User: A helix-borne tyrosine sits among the charged side chains of this site on a bacterial SDR family NAD(P)-dependent oxidoreductase. How does my nanobody meet it?

Target: MDLGLKNKIAVITGGSIGIGYAVAQAFAREGVHLALCARGEERVREVAQTISREYGVKAVGVRADVSKAEDINNFVKEIEKEFGEIDILVNNAGTGSAEKIGSLSNSVGEEKRKQI

Starting nanobody: QVQLVESGGGVVQAGGSLRLSCAASGSSFTIFAMAWYRQAPGNVRRLVAAINTNSGFTNYEDSVRGRFTISRDNAENTVSLQMNSLKPEDTAIYYCNVRRVDGGSLPDSESWGQGTQVTVSS

Folding the sequences together gives this model.
Amino acid sequence: MDLGLKNKIAVITGGSIGIGYAVAQAFAREGVHLALCARGEERVREVAQTISREYGVKAVGVRADVSKAEDINNFVKEIEKEFGEIDILVNNAGTGSAEKIGSLSNSVGEEKRKQI
Amino acid sequence: QVQLVESGGGVVQAGGSLRLSCAASGSSFTIFAMAWYRQAPGNVRRLVAAINTNSGFTNYEDSVRGRFTISRDNAENTVSLQMNSLKPEDTAIYYCNVRRVDGGSLPDSESWGQGTQVTVSS
Repeated sequence: MDLGLKNKIAVITGGSIGIGYAVAQAFAREGVHLALCARGEERVREVAQTISREYGVKAVGVRADVSKAEDINNFVKEIEKEFGEIDILVNNAGTGSAEKIGSLSNSVGEEKRKQI
Repeated sequence: QVQLVESGGGVVQAGGSLRLSCAASGSSFTIFAMAWYRQAPGNVRRLVAAINTNSGFTNYEDSVRGRFTISRDNAENTVSLQMNSLKPEDTAIYYCNVRRVDGGSLPDSESWGQGTQVTVSS
């Protein structure tokens, strides 16, 4: 089934382990490009590189503690630099960061996929 | 249950071209990514190029960008690697890799070809 997700841009907070990682993999299968954040810098960068390599998508990993506004601001800057606007936000880490990240949303034709 | 058949390797002079091909066969699976890796003597196997079968997006190792082109044929479940402007440092065993979902469930599975030698003489 074609879900119409190919080449969309998804941001996943807490995407280096657990459910966040599983969601990242599911999106990557569909050809969705990813920006991931997590507190462990080496792990989130390695995960992004692995997904990019294994699924043939663009994936970037950025260290961020989503409870810290400065980290979220930096993450938003990196997303904007790498992708511009985003299509999908999965706020897996469960903080109030979604508003700032969501400001990068494309206002036309946006599609969203709930966390599995 | 997935069989991968690689072809197209060989010996070529620097500046030359080769086209590698890998056909995937079997049933009860959906391939979502195909790739070529290479392994030079004494080194780890490293990605050369990958393609997502849904989006067609491609990734390349920096050293091959602009010289190599990965492509797929959906009807034949085939991935190819066109290698132009070959250099001696491209000498390696090239491996086909596919990633697939068997029956639609996680985790994903991967399969590797047996490898095909590419030798670039100066």

Reply: Every structure here is predicted, and each verdict on binding is computed from those models rather than measured. Numbering runs sequentially along each chain, not by an antibody scheme.

That tyrosine is target Tyr55, touched by binder Phe32, Ala33 and Asp108. The nanobody's CDR2 hydrogen-bonds to nearby target backbone, while CDR3 forms salt bridges with target Arg29 and Glu54. Each round mutates the incumbent, the best design so far.

User: Would Ile51Leu with Arg99Asn be a step backward for this binder?

Reply: Binder Ile51 in CDR2 only grazes target Gly56, while Arg99 in CDR3 makes the salt bridge to target Glu54. Yes, predicted binding worsens sharply, and no reliable pose emerges. Asparagine is short and neutral, so losing that bridge is a plausible cause.

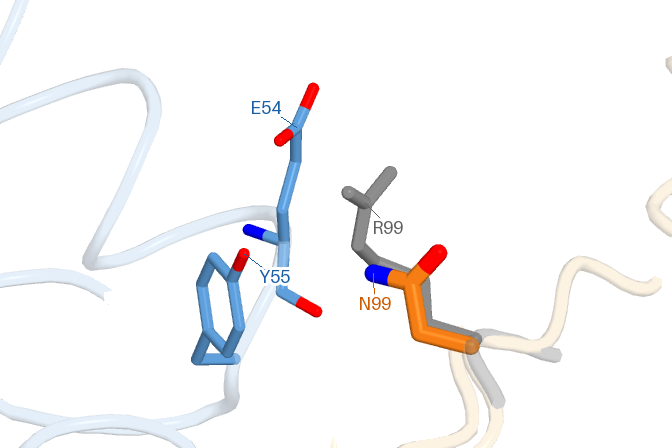
Arg99Asn is overlaid on the earlier pose near target Glu54 and Tyr55, with the old side chain gray, the new orange and the target's residues blue. These views use one predicted model apiece and draw its polar contacts as dashes; the description keeps to bonds found in a majority of the models.

User: Does the Phe57Asn, Val101Ile variant lose or gain affinity relative to the incumbent?

Reply: Binder Phe57 in CDR2 rests against target His33, Val57 and Lys58, and Val101 in CDR3 touches target Arg29. The variant loses much of its predicted affinity and cannot be placed confidently. A small amide probably cannot cover the surface that the ring does.

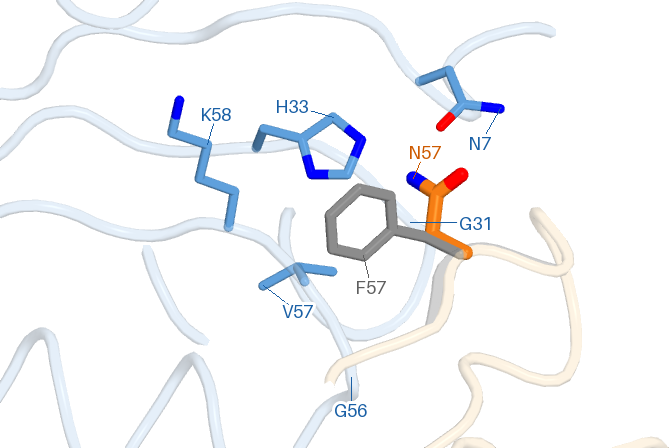
Phe57Asn is overlaid on the earlier pose beside target His33, Val57 and Lys58.

User: Predict the consequence of Phe32Met with Phe57Thr for target engagement.

Reply: Binder Phe32 in CDR1 lies against target Arg29 and Tyr55, and Phe57 covers the target's His33 patch. Far weaker engagement is expected, with no dependable pose. Removing two aromatic rings together likely costs too much packing.

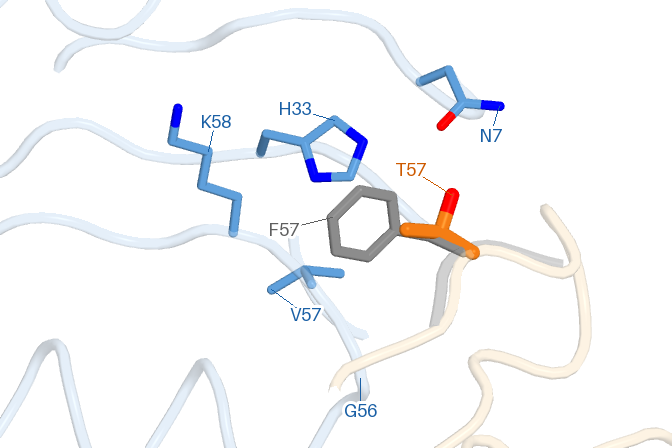
Phe57Thr is superimposed on the earlier pose near target His33, Val57 and Lys58.

User: Would Phe57Leu with Asp108Leu be a step backward?

Reply: Binder Phe57 covers that same patch, while Asp108 in CDR3 pairs with target Arg29 and hydrogen-bonds to target Tyr55. Yes, modelled binding worsens greatly, leaving the placement uncertain. Leucine can make neither polar interaction at 108, and may substitute poorly for a flat ring at 57.

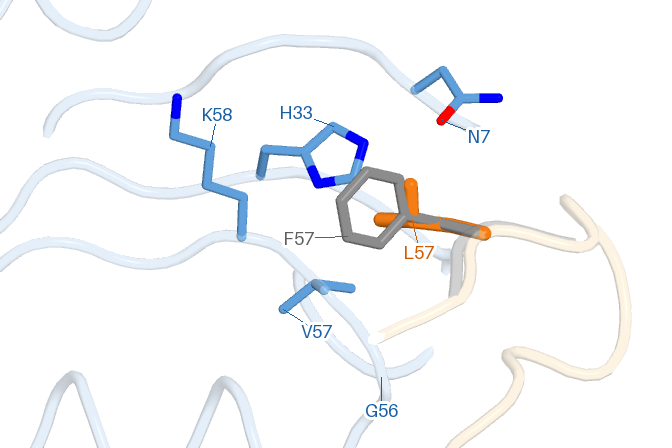
Phe57Leu is laid onto the earlier pose beside target His33, Val57 and Lys58.

User: Tell me whether Asn54Lys with Phe57Tyr loses or gains affinity.

Reply: Binder Asn54 in CDR2 hydrogen-bonds to the backbone of target Arg29 and touches target Glu30; Phe57 meets target His33, Val57 and Lys58. The variant gains predicted affinity and becomes the incumbent. Lys54 trades the backbone bond for a salt bridge to Glu30, and Tyr57 keeps the ring's contacts, though binder Val101 slips off Arg29. The new charge pair may explain the gain, but neither mutation is tested alone.

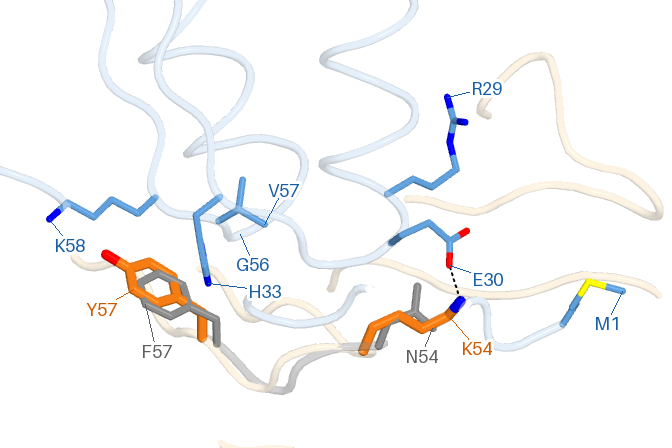
Asn54Lys and Phe57Tyr appear with target Arg29, Glu30, His33, Val57 and Lys58.

User: Predict what Phe32Gln with Lys54Asp does to engagement.

Reply: Binder Phe32 leans on target Arg29 and Tyr55, and Lys54 pairs with target Glu30. Predicted engagement is much weaker, without a credible pose. Aspartate probably repels Glu30, while glutamine gives up aromatic packing.

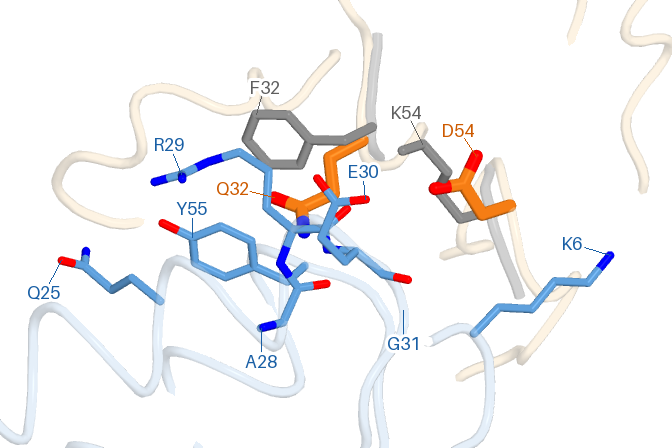
Phe32Gln and Lys54Asp are overlaid on the earlier pose near target Arg29, Glu30 and Tyr55.

User: Would Tyr57Pro with Leu106Pro set the binder back?

Reply: Binder Tyr57 covers the target's His33 patch, whereas Leu106 in CDR3 just brushes target Arg29. Yes, computed binding falls steeply, and no arrangement is convincing. The aromatic ring is gone, and either proline could distort its loop.

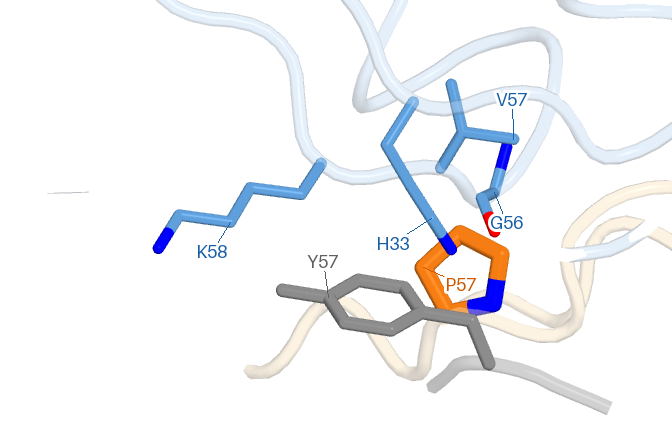
Tyr57Pro is superimposed on the earlier pose beside target His33, Val57 and Lys58.

User: Is affinity lost or gained with Asn52Tyr and Tyr57Arg?

Reply: Binder Asn52 in CDR2 hydrogen-bonds to the backbone of target Ala28 and Tyr55 and, like binder Tyr57, touches target Val57. Predicted affinity drops heavily, with no trustworthy pose. Tyrosine is probably too bulky for the amide's place against the backbone, and arginine may be unwelcome beside target Lys58.

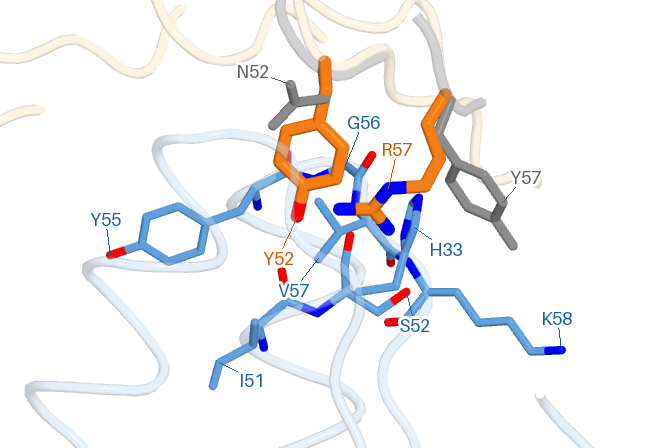
Asn52Tyr and Tyr57Arg are laid onto the earlier pose near target His33, Tyr55, Val57 and Lys58.

User: Predict the effect of Ala33Leu with Tyr57His on engagement.

Reply: Binder Ala33 in CDR1 sits against target Tyr55, and Tyr57 against target His33, Val57 and Lys58. Expect far weaker engagement; the model finds no firm placement. Leucine may crowd Tyr55, and histidine's smaller, more polar ring may pack less well.

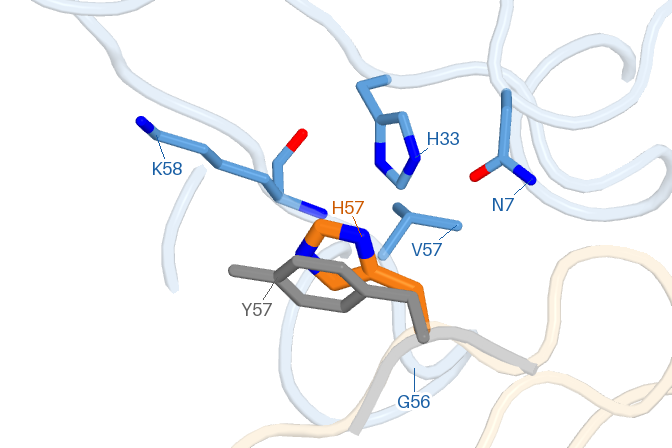
Tyr57His is overlaid on the earlier pose beside target His33, Val57 and Lys58.

User: Would Asp102Pro with Asp108Glu be a step backward?

Reply: In CDR3, Asp102 has no consistent target contact, while Asp108 bonds to target Arg29 and Tyr55. No, it is a predicted step forward, and both mutations carry over. Glu108 keeps the salt bridge and hydrogen bond and adds packing against both partners. Its longer reach may help, or Pro102, which also lacks a steady contact, may stiffen the loop.

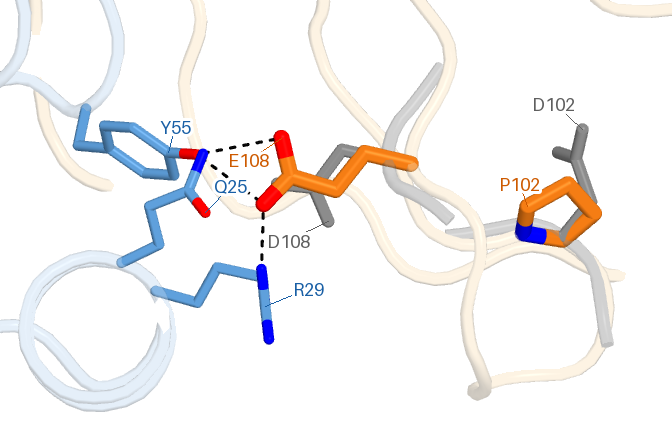
Asp108Glu and Asp102Pro appear with target Gln25, Arg29 and Tyr55.

User: Does Asn52Tyr with Ser55Pro lose or gain affinity against this incumbent?

Reply: Binder Asn52 holds the backbone of target Ala28 and Tyr55. Ser55, also in CDR2, touches target Gly31 and hydrogen-bonds through its own backbone to target Asn7. The predicted loss is large. The nanobody adopts a different pose, with Tyr52 against target Leu3 and Leu5, bonding to the former's backbone, and Pro55 against target Ile88. The move suggests that CDR2 no longer fits its original site.

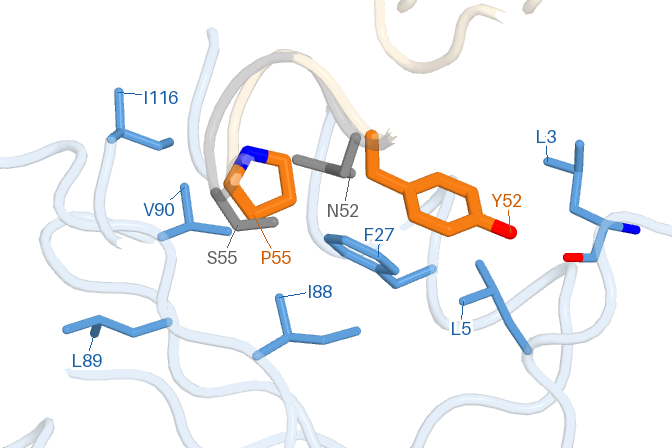
Asn52Tyr and Ser55Pro appear near target Leu3, Leu5 and Ile88, with the old binder laid onto the variant's pose.

User: Predict the consequence of Ser55Ala with Tyr57Glu.

Reply: Binder Ser55 meets target Asn7 and Gly31, and Tyr57 covers the target's His33 patch. Modelled engagement is far weaker, and the pose is unresolved. Alanine could keep a backbone hydrogen bond, so suspicion falls more on replacing the ring with a carboxylate, even with target Lys58 nearby.

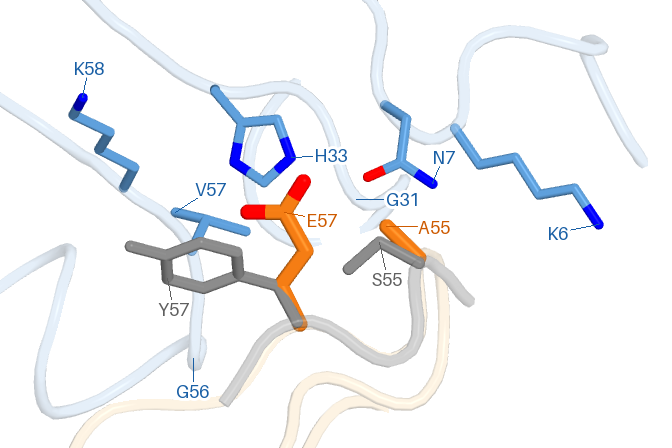
Ser55Ala and Tyr57Glu are overlaid on the earlier pose near target Asn7, Gly31, His33 and Lys58.

User: Would Thr53Val with Arg100Tyr be a step backward?

Reply: Neither Thr53 in CDR2 nor Arg100 in CDR3 touches the target consistently. No, predicted binding improves, making this the incumbent. The new residues have no steady contacts either, so contacts do not explain the gain.

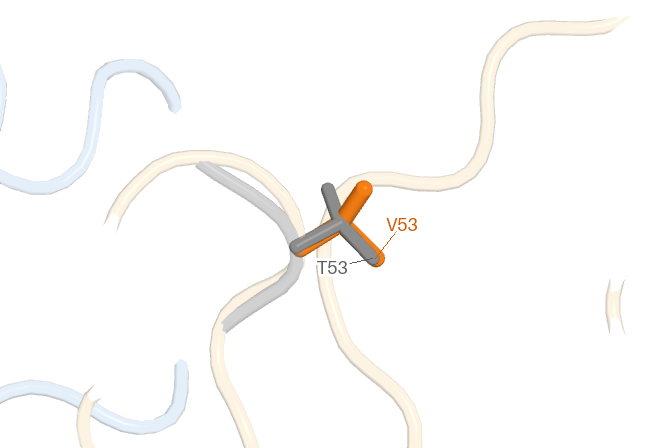
Thr53Val is shown with no target residue close enough to draw.

User: Tell me whether Asn52Tyr with Lys54Gly loses or gains affinity.

Reply: Binder Asn52 bonds to the backbone of target Ala28 and Tyr55, and Lys54 pairs with target Glu30. Computed affinity falls a long way, with no secure pose. Both polar anchors are probably lost, and glycine may loosen the loop.

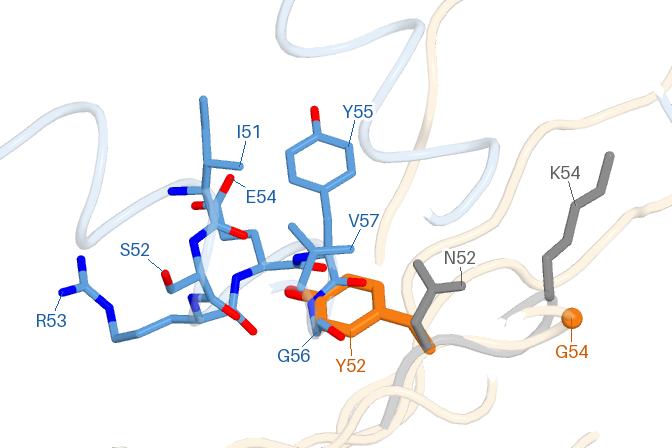
Asn52Tyr and Lys54Gly are superimposed on the earlier pose near target Tyr55, Gly56 and Val57.

User: Predict how Lys54Arg with Tyr57Gly affects engagement.

Reply: Binder Lys54 bridges to target Glu30, and Tyr57 lies over target His33, Val57 and Lys58. Much weaker engagement is predicted, without a clear placement. Arginine keeps the positive charge, so stripping away the ring seems the likelier cause.

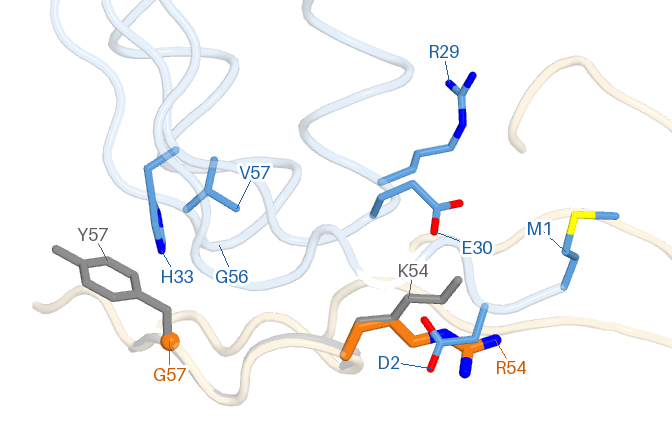
Lys54Arg and Tyr57Gly are laid onto the earlier pose near target Glu30, His33 and Val57.

User: Would Ile51Leu with Arg99His set the binder back?

Reply: Binder Ile51 skims target Gly56, and Arg99 pairs with target Glu54. Yes, predicted binding worsens severely, and no reliable pose appears. Histidine, shorter and mostly neutral, probably cannot sustain the bridge. However, Ile51Leu accompanies both Arg99 replacements and could itself be responsible.

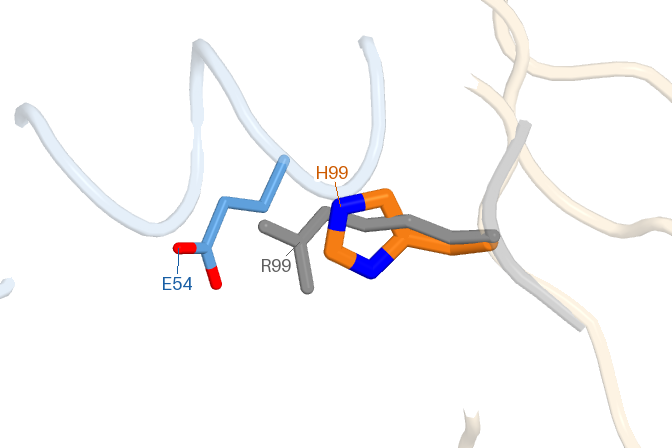
Arg99His is overlaid on the earlier pose beside target Glu54.

User: Which design comes out best, and what does this target want?

Reply: The best carries Thr53Val, Asn54Lys, Phe57Tyr, Arg100Tyr, Asp102Pro and Asp108Glu. It is predicted to bind far better than the starting nanobody, with a confidently modelled interface.

Final nanobody: QVQLVESGGGVVQAGGSLRLSCAASGSSFTIFAMAWYRQAPGNVRRLVAAINVKSGYTNYEDSVRGRFTISRDNAENTVSLQMNSLKPEDTAIYYCNVRYVPGGSLPESESWGQGTQVTVSS

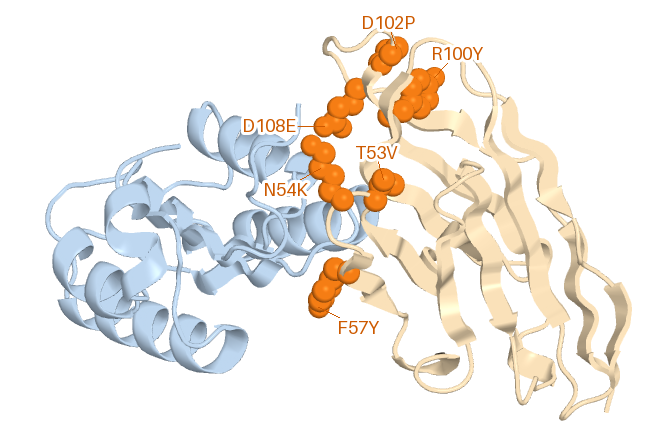
The whole final complex shows the target in pale blue, the binder in pale orange and side chains that differ from the start as orange spheres.

The predictions favor complementary charges with long reach: binder Lys54 for target Glu30, binder Arg99 for target Glu54, and binder Glu108 for target Arg29, with a hydrogen bond to target Tyr55. They favor phenylalanine or tyrosine at binder position 57, over target His33, Val57 and Lys58, and the binder's aromatic Phe32 and small Ala33 against Tyr55. Binder Asn52 and Asn59 offer compact amides to the target's backbone, Ser55 meets target Asn7, and framework Leu47 rests on target Arg53.

They disfavor other side chains tried at binder position 57, tyrosine at 52, and removing or reversing the paired charges. Because every mutation comes with a partner, these single-position preferences remain inferences.